The binder covers a surface of peptidoglycan-associated lipoprotein (Pal) from Rhodobacterales that is made up of one face of a helix, the neighbouring strands and the start of the chain. Structures and binding effects here are all model predictions, and experiments might show something different.

Target sequence: MLFAANQTTLSGDARAVLARQAEWLNKHGNFSAVVQGHAEETGTREYNLALGARRASAVQEYLVAQGVSSDRIRTLSFGKERPAEICSNESCYAQNRRAVTVVSDTGAGT

Starting binder, a 68-residue minibinder: MSAAERHIDNYLRKGGTPEQLLRALRKKIVKLLTAMTEGGKNLPYVSRQFDFYSEVLDKAEAWAKRNQ

The two are predicted to dock like this:
Amino acid sequence: MLFAANQTTLSGDARAVLARQAEWLNKHGNFSAVVQGHAEETGTREYNLALGARRASAVQEYLVAQGVSSDRIRTLSFGKERPAEICSNESCYAQNRRAVTVVSDTGAGT
Amino acid sequence: MSAAERHIDNYLRKGGTPEQLLRALRKKIVKLLTAMTEGGKNLPYVSRQFDFYSEVLDKAEAWAKRNQ
């Protein structure tokens, strides 16, 4: 899911994707999500770590609003340390302003 | 017979078990869910694949429940 610079607001497209994820998670209670927040390479490491965390929290809040139990969702922030592309221009920086929801099976042997 | 039902029948005909089929479908779907959050030009394709495999999973789960 992509964000504008310095923003944590979910777009309509992001909300549509998350709604489909929440629907699936609500049907499959043995799966959980880890939301990985990212930021572009501009700015300090500390600032971008906090921005990534806020992006991950915004995603978590939306999934909870759609009915996913909060204990099934973890958040992580990578800040600017895991870029999708190494960048020198705005169109590339935009690709690093993201959060990724990773769904996985949490139950071993169930 | 739908394409989803044909997928299930083909998998089982080849000697796969219902449990193997369900595990494979769930793995595929979680990868598609992750890919949908990455965005980009492939979103329409990823969305169609998610819809198809979600239907296959729903039918396979119903079939497995009936044959417990």

The binder's second helix lies against target residues Met1, Gln21, Trp24, Phe31, Thr101 and Val103, while its third helix faces target Arg20, Trp24, Lys27 and His28. Each step mutates the template, meaning the best design so far, and is compared with it.

The first step, T37S+G39P, increases predicted affinity. Ser37, at the end of the second helix, keeps threonine's hydrogen bonds to the backbone of target Met1 and Thr101, though it no longer packs against Thr101. In the adjoining loop, Gly39 has no lasting contact, whereas Pro39 rests against target Leu2 and Arg98 and may stiffen the loop. Binder Thr34 also moves its hydrogen bond from the target backbone at Thr101 to Val103, and meets Val102. Both mutations enter the template.

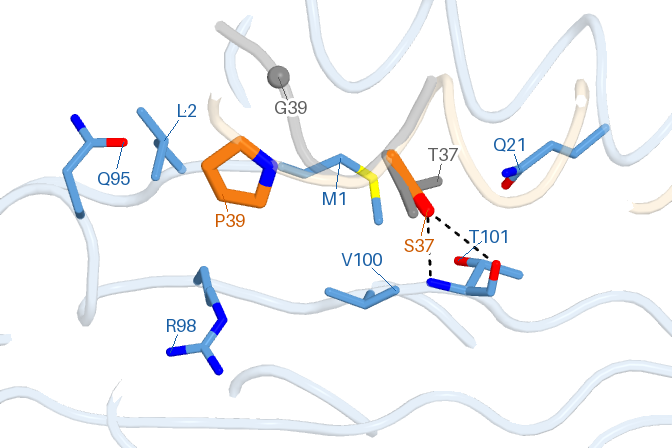
T37S+G39P near target Met1, Leu2, Arg98 and Thr101, with old side chains in gray, new ones in orange and target residues in blue. The close-ups each come from a single predicted structure, whose polar contacts are dashed; the text counts only contacts that most of the models share.

If D51L is made, the variant is expected to match the template. Asp51, on the third helix, forms a salt bridge with target Arg20, which leucine only grazes. Binder Ser47 loses its hydrogen bond to that arginine too, while binder Leu33 gains contact with it. The salt bridge seems dispensable, perhaps because water competes for surface charges. The template stays.

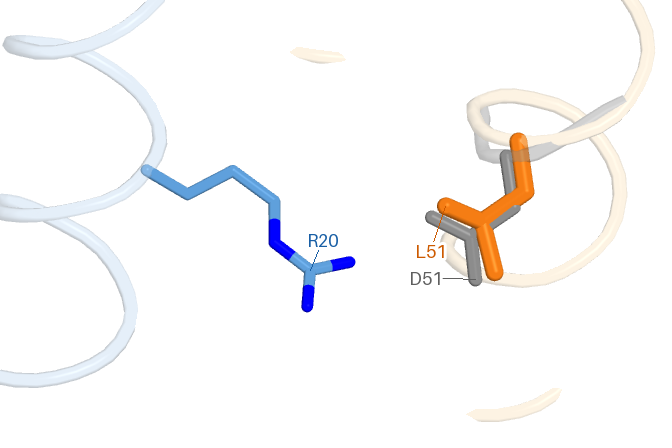
D51L beside target Arg20.

For E38D+L43F, the short version is likely no change in binding. Loop residue Glu38 leans on target Val100, and the shorter aspartate only brushes Val100 and Met1. On the third helix, Phe43 covers target Val17 as leucine does, with no evident benefit from the ring. Neither is kept.

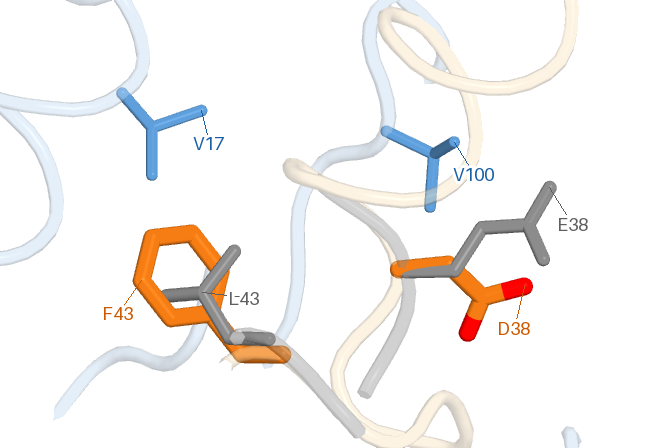
E38D+L43F with target Val17 and Val100.

The P39D+L57V variant shows about the same predicted binding. Asp39 gives up proline's contacts with target Leu2 and Arg98. On the third helix, Val57 settles against target Trp24, where leucine only skims Trp24 and His28, and binder Val30 picks up target Ser104. A loss and a gain may cancel here, and the template is unchanged.

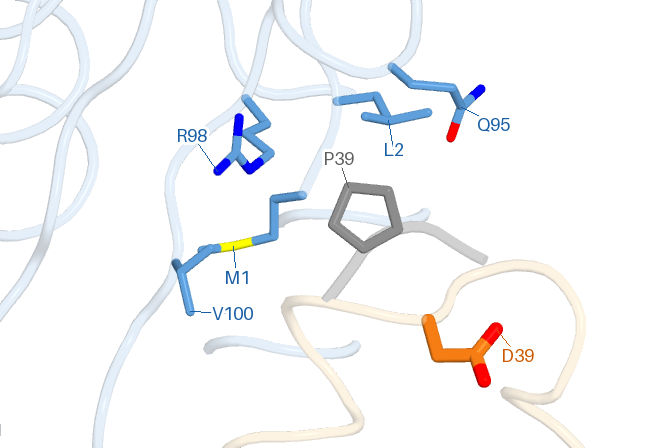
P39D near target Leu2 and Arg98.

Next comes S37G+L43N, and the prediction is weakened binding. Gly37 retains the backbone hydrogen bond with target Met1 but loses serine's packing there and its bond to Thr101. Polar Asn43 leaves the hydrophobic target Val17. Either loss could be responsible, and a new contact between binder Pro39 and target Met1 does not rescue the pair, which is dropped.

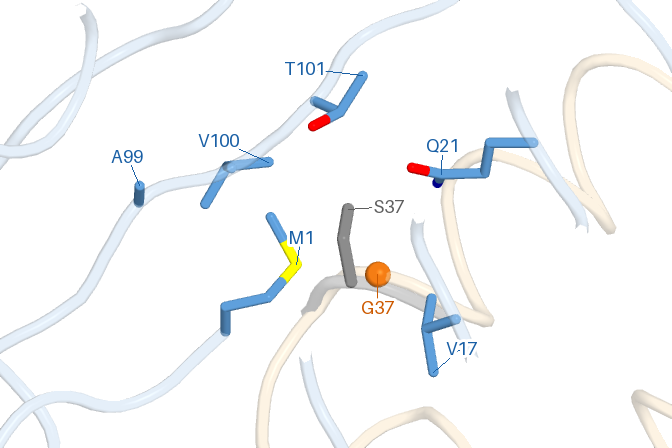
S37G among target Met1, Val100 and Thr101.

With S37I, computed binding comes out far weaker. Serine's links to target Met1 and Thr101 have no counterpart to inspect, since the variant cannot be placed reliably on the target. Isoleucine is bulkier and has no hydroxyl, so it plausibly crowds the site while leaving a backbone group without a partner. Ser37 stays.

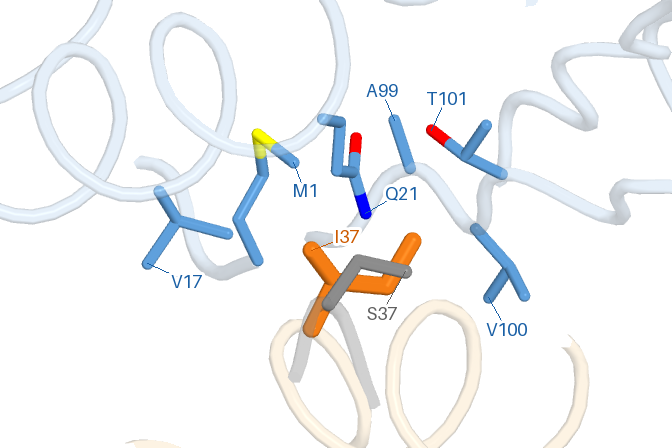
S37I with target Met1, Ala99 and Thr101.

D51P leaves predicted affinity level with the template. Proline makes no stable target contact, so the salt bridge to target Arg20 disappears, along with binder Ser47's hydrogen bond, while binder Val30 gains target Ser104. Proline usually strains a helix, and the contacts do not explain why it is tolerated. It is not adopted.

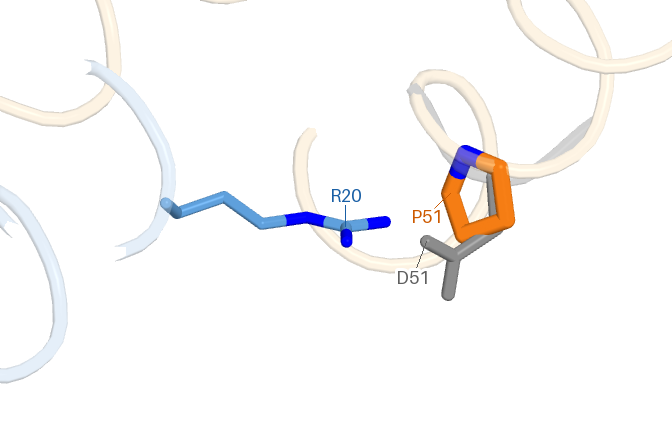
D51P next to target Arg20.

If F50I goes ahead, the template should again be matched. Phe50, on the third helix, lies against target Arg20 and Trp24, which isoleucine hardly reaches, and binder Leu33 loses its packing with target Gln21. New contacts may compensate: binder Ser54 and Asp58 hydrogen-bond to target Trp24 and His28 respectively, and binder Val30 meets target Ser104. The template keeps Phe50.

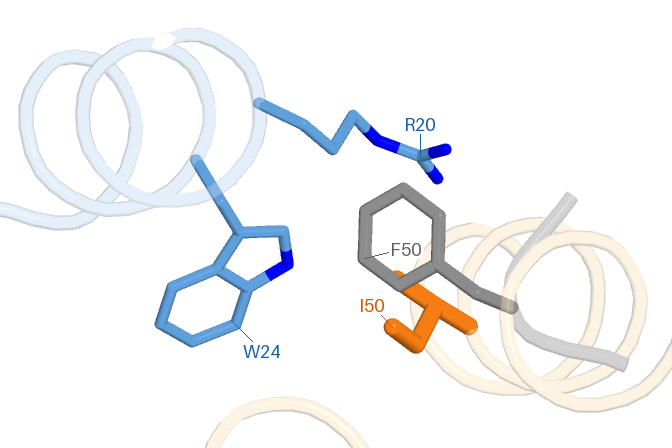
F50I facing target Arg20 and Trp24.

T34S probably makes no difference to binding. This second-helix position keeps its hydrogen bond to the backbone of target Val103 but loses contact with Val102, so threonine's extra methyl group appears to add little. Thr34 remains.

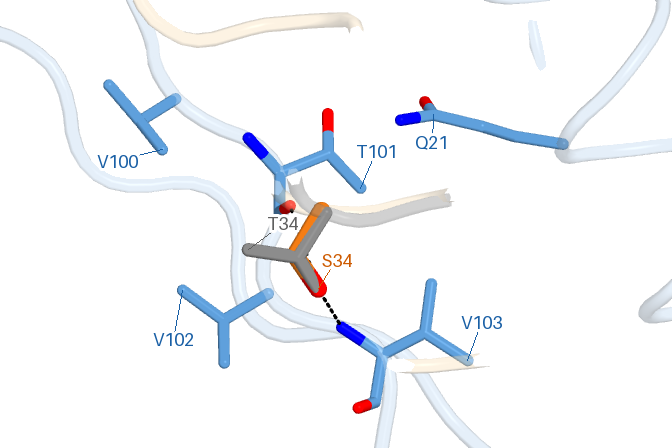
T34S alongside target Val102 and Val103.

The S37D variant shows reduced binding in the model. Aspartate preserves serine's contacts with target Met1 but not the hydrogen bond to the Thr101 backbone. A carboxylate cannot donate a hydrogen bond as a hydroxyl can, and its charge is costly to bury, which may explain the decline. It is discarded.

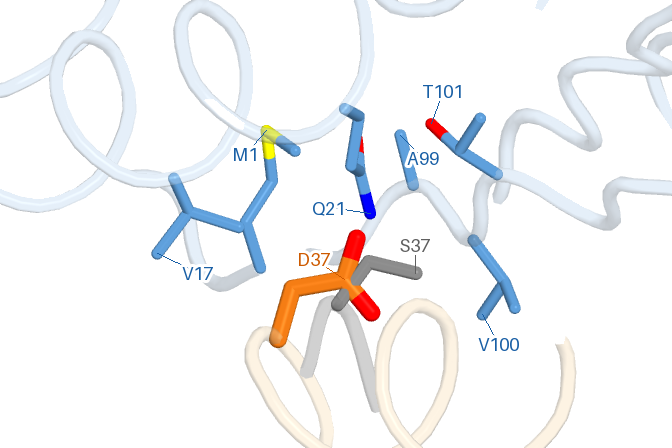
S37D near target Met1 and Thr101.

For F50H, the call is unchanged predicted binding. Histidine keeps a ring against target Trp24 and replaces phenylalanine's packing against Arg20 with a hydrogen bond, while binder Val30 again reaches target Ser104. The exchange looks even, and the template stands.

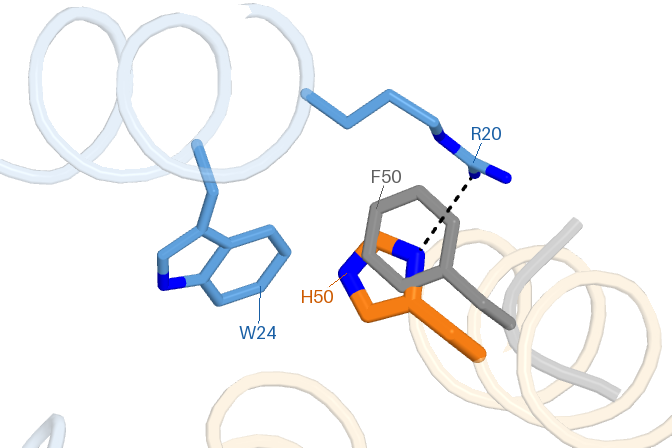
F50H with target Arg20 and Trp24.

With S47N+A62E, modelled binding is about equal to the template's. Both positions are on the third helix. Asn47 hydrogen-bonds to target Arg20 just as serine does, and neither Ala62 nor Glu62 engages the target. Neither mutation is carried forward.

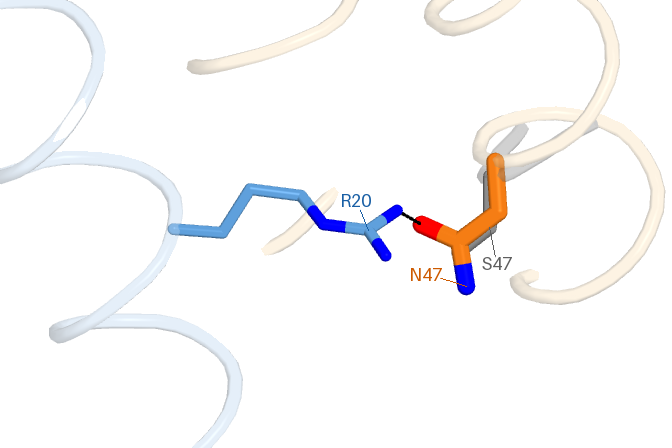
S47N beside target Arg20.

E38Q also gives a predicted affinity on a par with the template. Glutamine rests against target Val100 as glutamate does, suggesting that the negative charge matters little in this loop. Glu38 is retained.

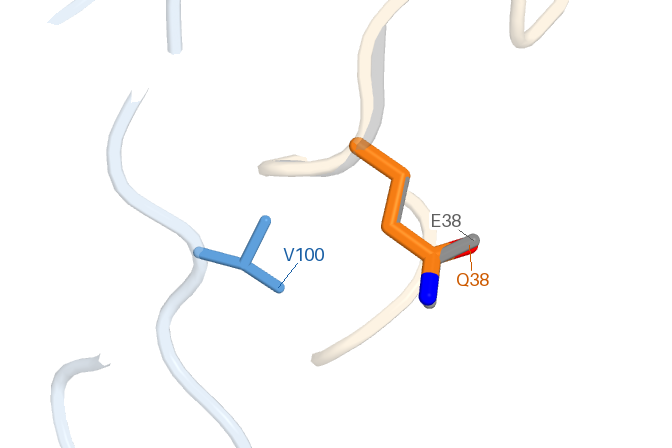
E38Q next to target Val100.

If S37T restores the starting residue, binding is expected to hold steady. Threonine makes the same contacts with target Met1 and Thr101 as serine, so the position seems to want a small side chain with a hydroxyl. This variant differs from the starting binder only by Pro39, which points to proline as the source of the first step's gain. The template keeps Ser37.

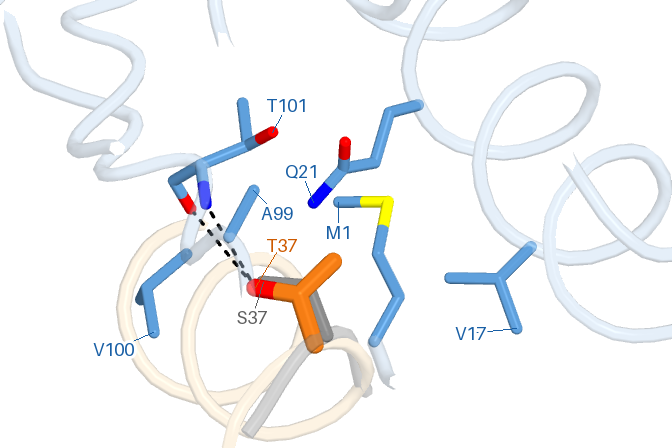
S37T among target Met1, Val100 and Thr101.

The short version for S54A+E61K is likely better binding. Ser54 and Glu61, both on the third helix, have no persistent target contact, while Ala54 lightly touches target Trp24 and Lys61 brushes His28. Farther away, binder Arg26 gains a salt bridge with target Asp105, and binder Val30 meets target Ser104, a contact also seen in variants that only tie. Alanine favors helices and lysine makes the binder more positive, but neither mutation can be credited alone. Both join the template.

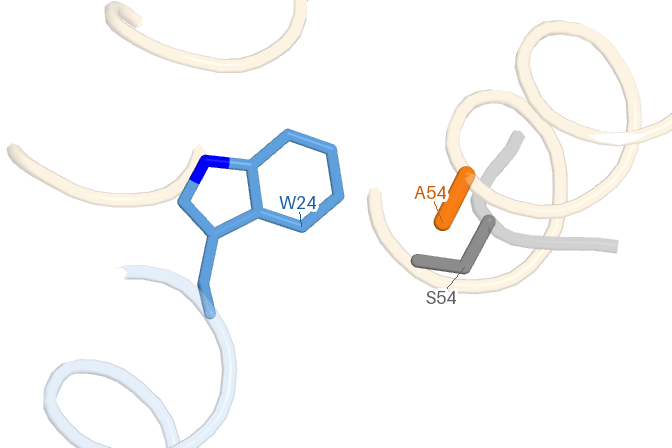
S54A facing target Trp24.

The V30R+L33N variant shows greatly reduced predicted binding. In the middle of the second helix, Val30 nestles against target Phe31, Val103 and Ser104, whereas arginine only skims Val102 and Val103. Leu33 fits against target Gln21, Trp24 and Val103; asparagine hydrogen-bonds to Gln21 and the Thr101 backbone and still touches Val103, but abandons Trp24. The binder shifts, and its Arg26, Ile29 and Thr34 lose their packing partners as other contacts form. Polar side chains probably suit this hydrophobic patch poorly, though the two effects cannot be separated. The pair is rejected.

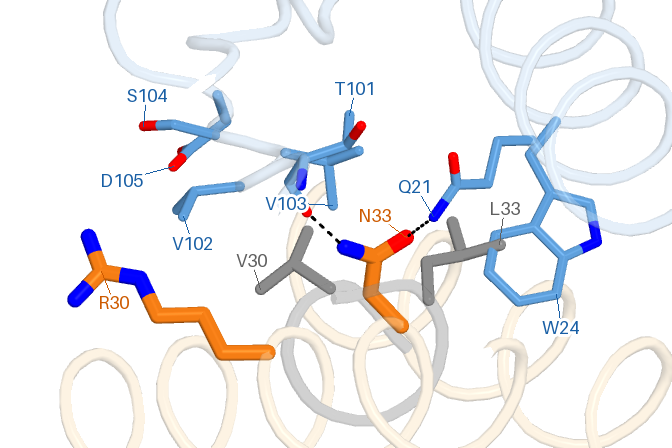
V30R+L33N with target Gln21, Trp24, Thr101 and Val103.

For L57Y, the prediction is improved binding. In the current template Leu57 contacts target Trp24, and tyrosine extends that contact to His28. Its broad ring plausibly covers these aromatic side chains better than leucine or valine can. Tyr57 is kept.

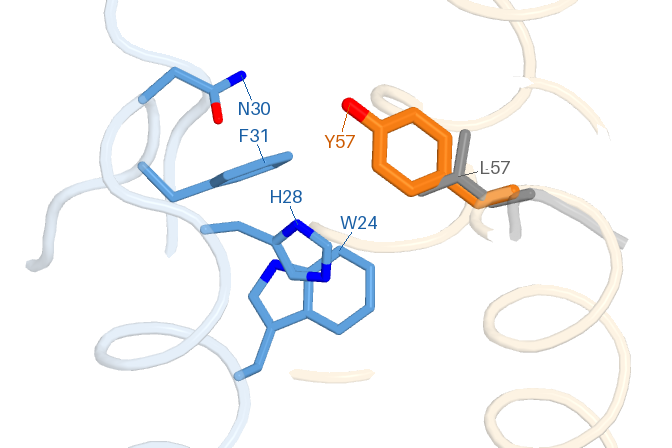
L57Y near target Trp24 and His28.

This last template, T37S+G39P+S54A+L57Y+E61K, is the best design overall. It has a confidently modelled interface and is predicted to bind far better than the starting binder.

Final binder: MSAAERHIDNYLRKGGTPEQLLRALRKKIVKLLTAMSEPGKNLPYVSRQFDFYAEVYDKAKAWAKRNQ

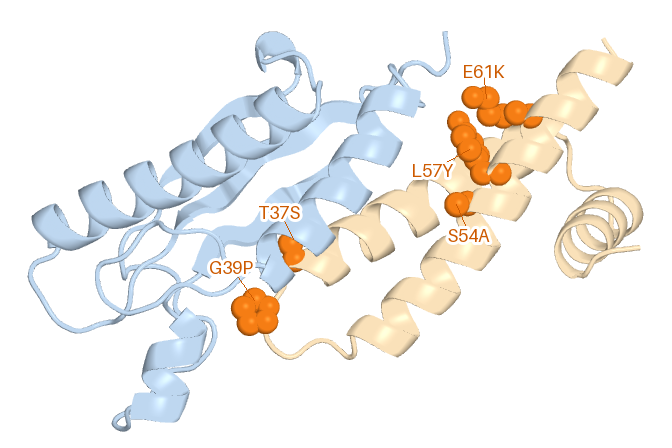
The final complex, with the target in pale blue, the binder in pale orange and the side chains that differ from the start as orange spheres.

On this target, the predictions favor a hydrophobic center, with binder Ile29, Val30 and Leu33 covering target Trp24, Phe31 and Val103. They favor serine or threonine at binder positions 34 and 37, where hydroxyls can reach the target's strand backbone. At the edges, they favor proline at 39 against target Leu2 and Arg98, and tyrosine at 57 against target Trp24 and His28. Ala54 and Lys61 are favored as a pair, and leucine or phenylalanine serves at 43, over target Val17.

Binder positions 47, 50 and 51, around target Arg20, accept the substitutions tried without predicted gain, as does position 38. The changes to avoid are a bulky hydrophobic or acidic residue at 37, glycine there combined with a polar residue at 43, and polar replacements at 30 and 33 together.